Scientist: The surface in question is a stretch of β-strands and adjoining loops on the protein GrpE, covered by two helices of a 93-residue minibinder.

The target sequence is: MTNDNSTPQEPGTAAAETTAAAATQTSPATPEAQLAEAQGRLAEMSDAYLRAKAEVENIRRRSDDEMSKARKFAVEAFAEAMLPVMDSMEAAIAMPDAKVEQVLEGVHATKRQLASALERNKVLEINPAAGTRFDPHQHQAISVVPAEQEANTVVMVLQKGYSIADRVLRPALVTVTAPK

The starting binder is: SERITRQLIRGADHFVDFLRRLLRRHSGPAAALRVVHLGRRFLEKIKGNARAARHFKRVMRKILRALLRRHGRRPFLRAVLESALEDASPNSS

Predicted starting complex, target first:
């Protein structure tokens, strides 16, 4: 009556390991498993946040460095464009016995060099024709005078203005007709 | 007409106020040359009106004499200022 059929038995250590494995298999309902998962997600999110923050700071620093280099290089390029103008002025000054006509020729040549250098650097004059509508962004009215033209229009440019890349460096000084 | 003359005189007074403000902020030779240049341009615009031109010339002579006192030791600037005073004289055209 005793049939001892030795069926291969699960090892007792397999039961212990199964119990340990069951404990580590994390059921969705166990509070300890939920806490560990939440802590893991929090750590991952914290790492992602710190990496994103560092990347933003790196981009900001790199952008600032590029802007600083561009500013310095632009000033250098403009300064180099001015050197021939200085040379022309020194040449004119070195002619103490020059006649008025020779001096004026030198002044005109120097002015052409300066105007070309300004234009190459996107520095453009603001020189409205008579009758142009007064624009307070580009013009400064310093006197109101009568003229046979529309109200609130430029009569005369007394001093040219200048812009750089569409930004006004200084307005043109003008006389205008009275507003309506 | 008289209305136009009054408007030109008022415009000239505003322009002179601008020149005086410019000279209060800038005392160097470059400012003096700029004032001479601007004054000549404005006079050329109004010289067709004799009364307005006389008024402007009178006020400009005061400014130019003050500039000559300040800068008259500089030969080039003295010559420019004396020439400008000639242009602003009562009998100049």
């Amino acid at each position: 009556m005793t049939n001892d059929n030795s069926t291969p038995q699960e090892p007792g250590t397999a039961a212990a390991e199964t119990t340990a494995a069951a404990a580590t298999q994390t059921s969705p309902a166990t509070p300890e498993a939920q806490l560990a998962e939440a802590q893991g997600r929090l750590a991952e999110m914290s790492d992602a946040y710190l990496r994103a923050k560092a990347e933003v700071e790196n981009i900001r620093r790199r952008s600032d460095d590029e802007m600083s280099k561009a500013r310095k290089f632009a000033v250098e390029a403009f300064a180099e464009a001015m050197l021939p103008v200085m040379d022309s002025m020194e040449a004119a000054i070195a002619m103490p016995d020059a006649k008025v006509e020779q001096v004026l020729e030198g002044v005109h040549a120097t002015k052409r060099q300066l105007a070309s250098a300004l234009e190459r650097n996107k520095v453009l004059e603001i020189n409205p024709a008579a009758g142009t509508r007064f624009d307070p962004h580009q013009h400064q009215a310093i006197s109101v005078v009568p003229a046979e033209q529309e109200a609130n229009t430029v009569v005369m440019v007394l001093q040219k203005g200048y812009s750089i890349a569409d930004r006004v460096l200084r307005p043109a000084l003008v006389t205008v007709t009275a507003p309506k | 007409s008289e209305r136009i003359t009054r408007q030109l005189i008022r415009g000239a007074d505003h322009f002179v106020d601008f020149l005086r403000r410019l000279l209060r902020r800038h005392s160097g030779p470059a400012a003096a040359l700029r004032v001479v240049h601007l004054g000549r341009r404005f006079l050329e615009k109004i010289k067709g009106n004799a009364r307005a031109a006389r008024h402007f010339k009178r006020v400009m002579r005061k400014i130019l004499r003050a500039l000559l006192r300040r800068h008259g030791r500089r030969p080039f600037l003295r010559a420019v200022l004396e020439s400008a005073l000639e242009d602003a004289s009562p009998n100049s055209s």

How should I read the comparisons?

Colleague: Every structure and every effect on binding is computed, from a model's assessment of the predicted interface, and none is measured. Each candidate is built on and compared with the baseline, the best design so far. Substitutions are always in the binder, and residues numbered 140 and above belong to the target.

Scientist: What does Phe42→Arg do in helix 2?

Colleague: Predicted binding is reduced. Phe42 rests against the target's Val145 and Thr175, whereas the arginine variant cannot be placed reliably. A charged group probably suits this largely nonpolar patch less well than an aromatic ring.

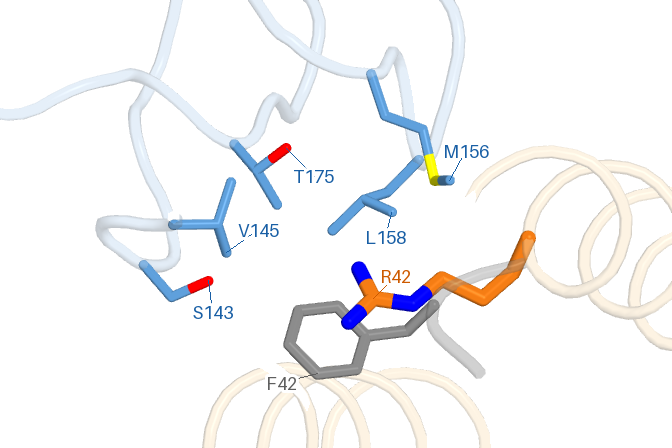
Phe42→Arg, with the old side chain in gray, the new one in orange and target residues, including Val145 and Thr175, in blue. Dashes in these pictures mark polar contacts in a single prediction; some don't hold up in repeat predictions, and the text doesn't count them.

Scientist: And Ala12→Ser, in helix 1?

Colleague: It is predicted to be harmless. Either residue only grazes the target's Ser143, so the hydroxyl seems to have little to do. The binder's Phe42 picks up contact with Met156, but with no overall gain, Ala12 stays.

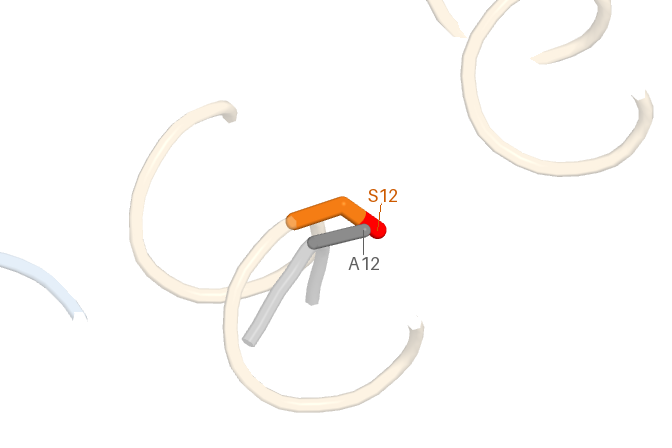
Ala12→Ser, with no target residue near enough to be drawn.

Scientist: What about Leu38→Tyr + Phe42→Asp, both in helix 2?

Colleague: The modelled interface deteriorates. In the baseline, Leu38 lies against the target's Leu158 and Phe42 covers Val145 and Thr175. The candidate has no dependable arrangement. Extra bulk at 38 or a charge at 42 could be responsible, and the pair doesn't separate them.

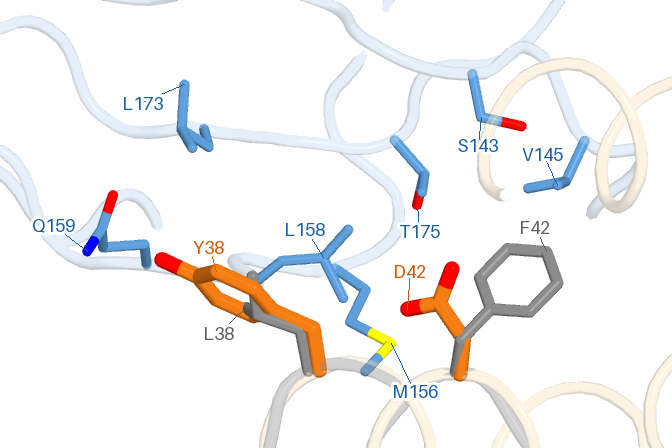
Leu38→Tyr + Phe42→Asp laid onto the earlier design's pose, with target Val145, Leu158 and Thr175.

Scientist: How does Arg34→Ser, on the same helix, fare?

Colleague: It is predicted to be harmful. Arg34 only brushes the target's Gln159, yet with serine the binder's placement becomes uncertain. So faint a contact doesn't explain the loss.

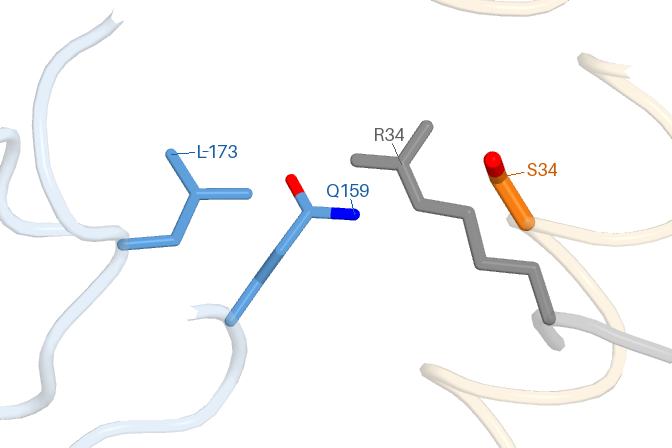
Arg34→Ser near target Gln159 and Leu173.

Scientist: What happens with His14→Gln in helix 1?

Colleague: The modelled interface improves, and this candidate becomes the baseline. Histidine hardly reaches the target's Ile142. Glutamine sits against Ser143 and hydrogen-bonds to it and to the backbone of Val144. Its flexible, amide-tipped side chain appears to fit this strand better than the ring does.

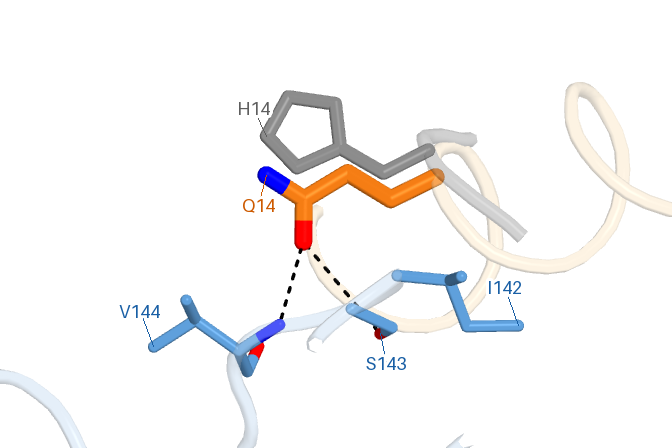
His14→Gln beside target Ile142, Ser143 and Val144.

Scientist: And Phe18→Asn + Phe42→Tyr?

Colleague: Predicted binding is greatly reduced. Phe18, in helix 1, covers the target's Ile142 and Leu173, while Phe42 meets Val145. The candidate gives no trustworthy pose. Both substitutions bring polar groups to hydrophobic surfaces, and asparagine is also much smaller, so either could contribute.

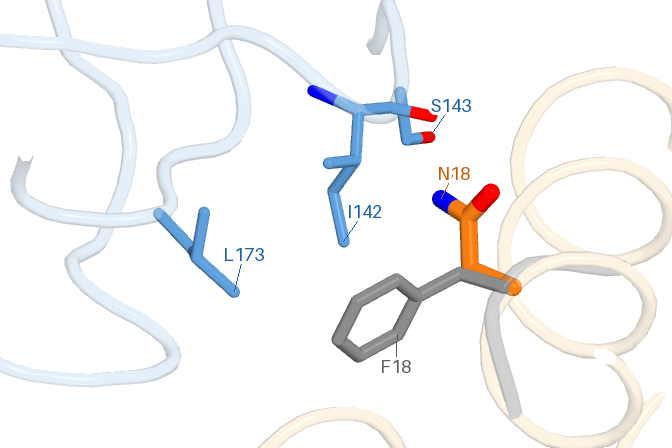
Phe18→Asn laid onto the earlier design's pose, with target Ile142, Ser143 and Leu173.

Scientist: What does Arg34→Ala give?

Colleague: The modelled interface deteriorates sharply. In this baseline Arg34 hydrogen-bonds to the target's Gln159, and with alanine the binder has no clear placement. Taken with the serine result, that suggests this position needs a long, polar side chain.

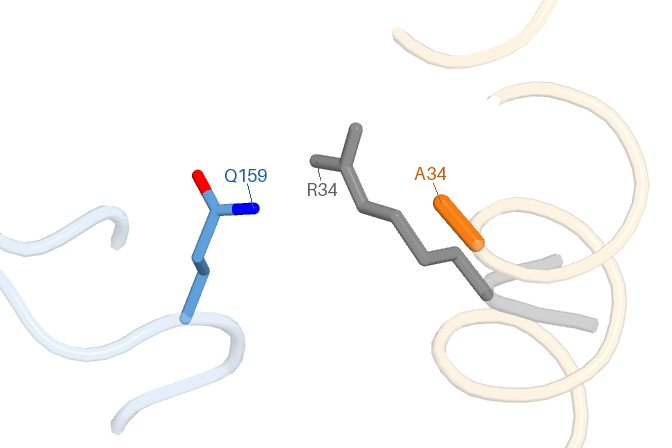
Arg34→Ala beside target Gln159.

Scientist: How about Leu8→Val + Leu38→Gly?

Colleague: Together they are predicted to be harmful. Valine at 8, in helix 1, keeps leucine's contact with the target's Pro146. Glycine at 38 gives up Leu158 and makes no consistent contact in exchange. Lost packing and glycine's tendency to loosen helices are plausible causes, though valine may share the blame.

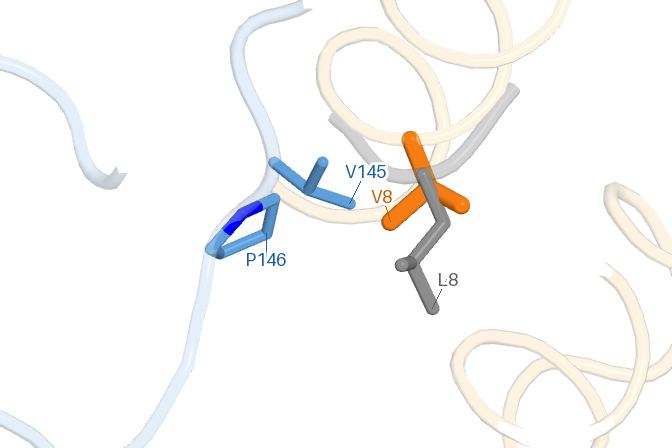
Leu8→Val next to target Val145 and Pro146.

Scientist: And Gln14→Met + Phe18→Met?

Colleague: Predicted binding is much reduced. The pair removes the amide that bonds to the target's Ser143 and Val144, along with the ring over Ile142 and Leu173. Where the methionines would sit is uncertain, and this candidate alone can't say which change matters more.

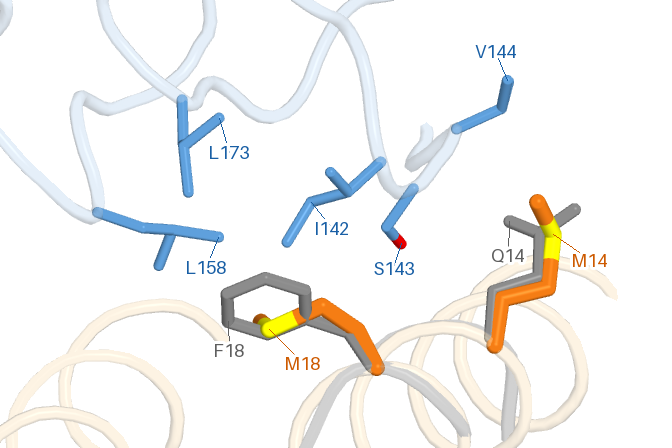
Gln14→Met + Phe18→Met laid onto the earlier design's pose, with target Ile142, Ser143, Val144 and Leu173.

Scientist: What about Gln14→Ile by itself?

Colleague: It is predicted to be very harmful. Isoleucine cannot make glutamine's hydrogen bonds to Ser143 and Val144, and no reliable pose emerges. It also branches close to the backbone, so the trouble may lie in its shape and reach more than in the missing bonds.

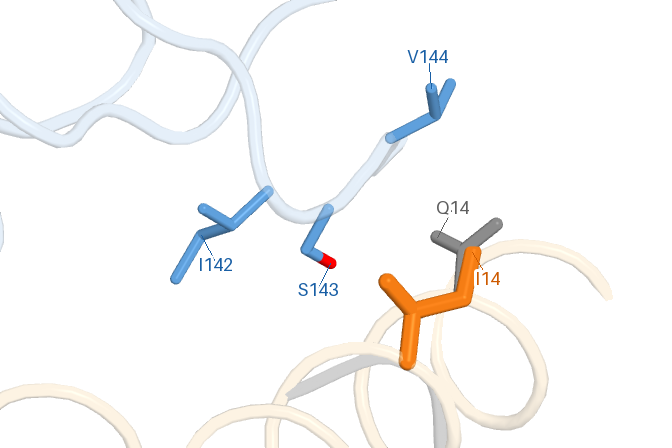
Gln14→Ile laid onto the earlier design's pose, with target Ile142, Ser143 and Val144.

Scientist: What comes of Leu8→Gln?

Colleague: The modelled interface deteriorates. Both side chains lie against the target's Pro146, so the contacts alone don't account for it. Presumably leucine is a better partner than an amide for proline's nonpolar ring.

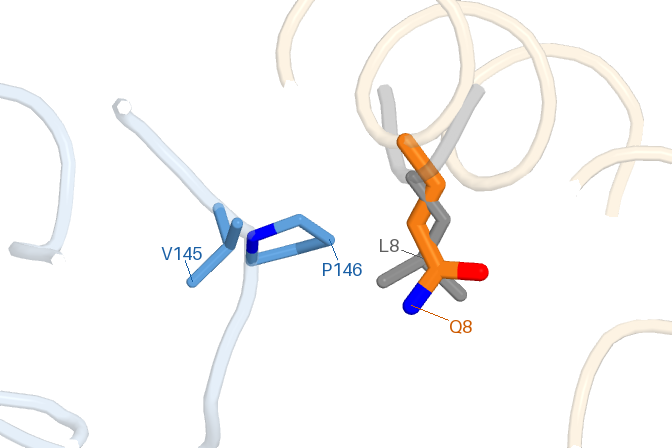
Leu8→Gln next to target Val145 and Pro146.

Scientist: And Leu38→Ile?

Colleague: Predicted binding is improved, and Ile38 joins Gln14 in the baseline. Isoleucine keeps the contact with the target's Leu158, and the binder's Arg41 and Phe42 now close in on that residue too. A different shape at the same size seems to let the neighbours pack around it.

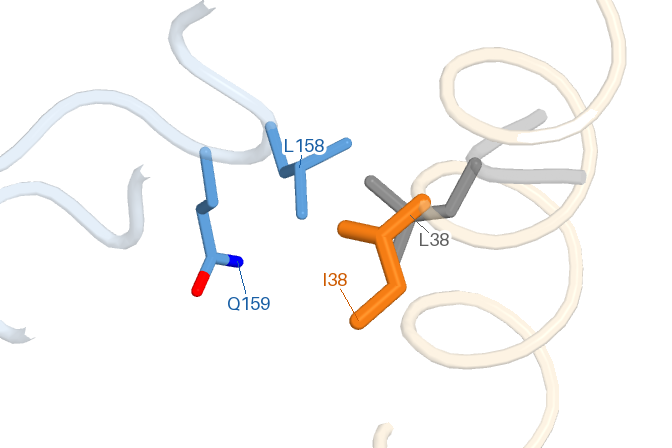
Leu38→Ile beside target Leu158 and Gln159.

Scientist: How does Arg34→Lys + Arg41→Phe do in helix 2?

Colleague: Predicted binding is reduced. Lysine preserves the packing and hydrogen bond with Gln159, but sits near the target's Arg170, another positive charge. Phenylalanine at 41 still touches Leu158 but loses arginine's hydrogen bond to the Val157 backbone. Repulsion, the missing bond or both could explain it.

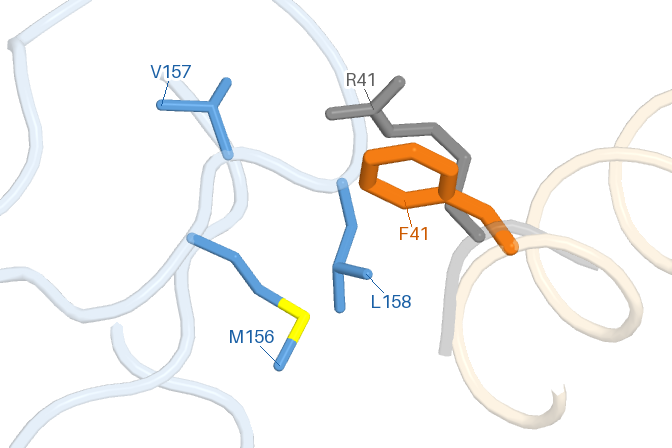
Arg41→Phe with target Met156, Val157 and Leu158.

Scientist: What about Phe15→Val + Phe18→Tyr in helix 1?

Colleague: The pair is predicted to be helpful, and both enter the baseline. Phe15 lies against the target's Ile142 and Leu158, whereas valine only skims them and Ser143. Tyrosine keeps an aromatic ring on Ile142 and Leu173. The contacts offer no clear reason for the gain, and neither substitution can be credited from this result.

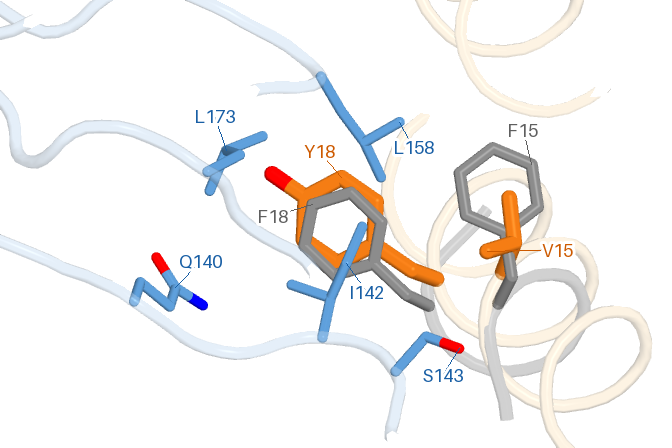
Phe15→Val + Phe18→Tyr with target Gln140, Ile142, Leu158 and Leu173.

Scientist: And Gln14→Met alone, on this baseline?

Colleague: Predicted binding is essentially unchanged, so Gln14 stays. Glutamine here touches Ser143 and bonds to the Val144 backbone, while methionine lies along both residues. Packing by a long, unbranched side chain can apparently stand in for the bond. That casts suspicion on Phe18→Met in the earlier pair, although the baseline has changed since.

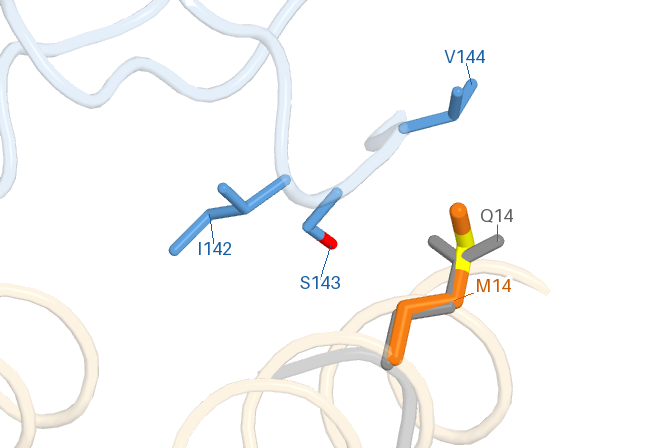
Gln14→Met beside target Ile142, Ser143 and Val144.

Scientist: What does Gln7→Leu do in helix 1?

Colleague: The modelled interface holds steady. Either side chain leans on the target's Pro146, and making this one more hydrophobic brings no evident benefit. The baseline keeps Gln7.

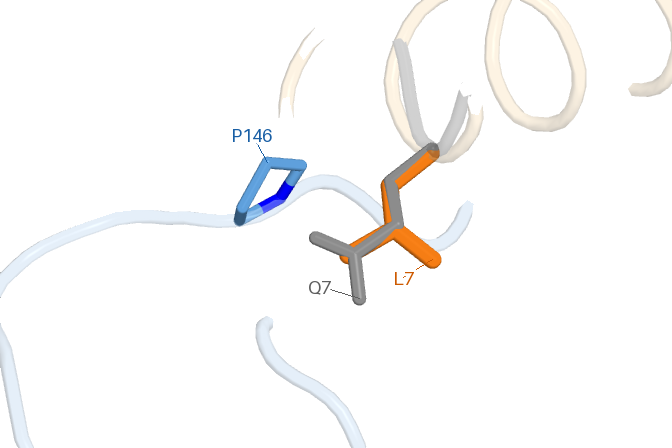
Gln7→Leu next to target Pro146.

Scientist: How about Leu8→Tyr + Gly11→His, on that same helix?

Colleague: The modelled interface deteriorates severely. Tyrosine keeps Pro146 but loses Val145. Histidine presses against Ser143, Val144 and Val145 in place of glycine's backbone hydrogen bond to Ser143. Elsewhere, the binder's Phe42 loses Val145 and its Arg34 comes near the like-charged Arg170. The added bulk may shift the binder on the strand, though neither substitution is isolated.

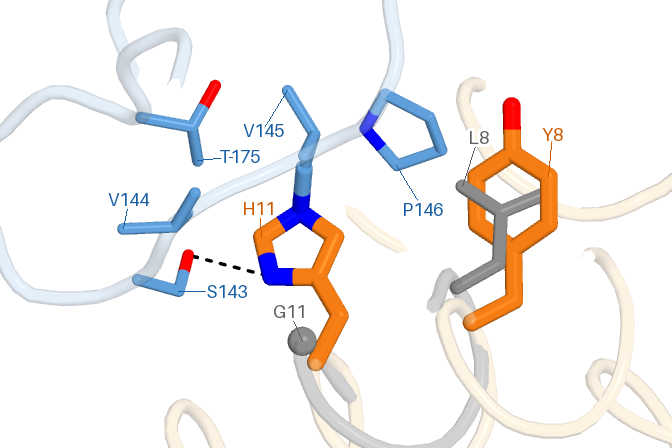
Leu8→Tyr + Gly11→His with target Ser143, Val144, Val145 and Pro146.

Scientist: And Gly11→Ala + Tyr18→Phe?

Colleague: They are predicted to be harmless, and the baseline stays as it is. Alanine loses the backbone bond and just grazes Ser143 through Val145, while phenylalanine covers Ile142 and Leu173 as tyrosine does. The binder's Phe42 again loses Val145 and Arg34 nears Arg170, but its His37 gains a hydrogen bond to the Leu158 backbone. Gains and losses may cancel.

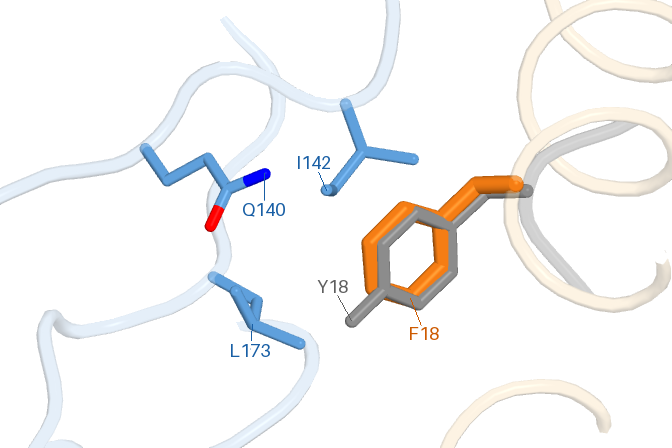
Tyr18→Phe with target Gln140, Ile142 and Leu173.

Scientist: Which design ranks highest overall?

Colleague: The one carrying His14→Gln + Phe15→Val + Phe18→Tyr + Leu38→Ile. Its predicted binding is greatly improved over the start, and its interface is modelled with confidence.

Its sequence is: SERITRQLIRGADQVVDYLRRLLRRHSGPAAALRVVHIGRRFLEKIKGNARAARHFKRVMRKILRALLRRHGRRPFLRAVLESALEDASPNSS

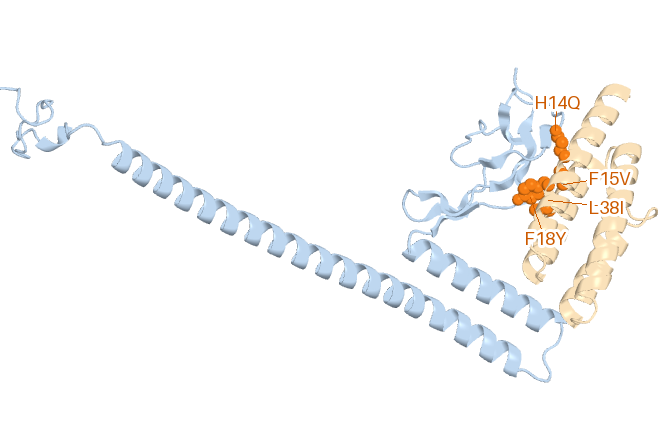
The whole final complex, with the target in pale blue, the binder in pale orange and the side chains that differ from the start as orange spheres.

Scientist: So what does this target want from a binder?

Colleague: The predictions favor hydrophobic cover for its strands, supported by hydrogen bonds. On helix 1, that means leucine at 8 against the target's Val145 and Pro146, a small residue at 11, and an aromatic ring at 18 over Ile142 and Leu173, with valine at 15 accompanying it in the best design. Position 14 does best with a long, flexible side chain along Ser143 and Val144: glutamine, or methionine in the final setting. Positions 7 and 12 tolerate the changes tried.

On helix 2, they favor arginine at 34 reaching Gln159, isoleucine at 38 on Leu158, and phenylalanine at 42 across Val145, Leu158 and Thr175. The best design also keeps Arg41 bonded to the Val157 backbone and Lys45 against Val155 and Met156, though neither is varied alone.

The predictions disfavor a charge at 42, short side chains at 34, isoleucine at 14 and glutamine at 8. From paired substitutions only, they also argue against losing the ring at 18, putting glycine at 38, or adding bulk at both 8 and 11.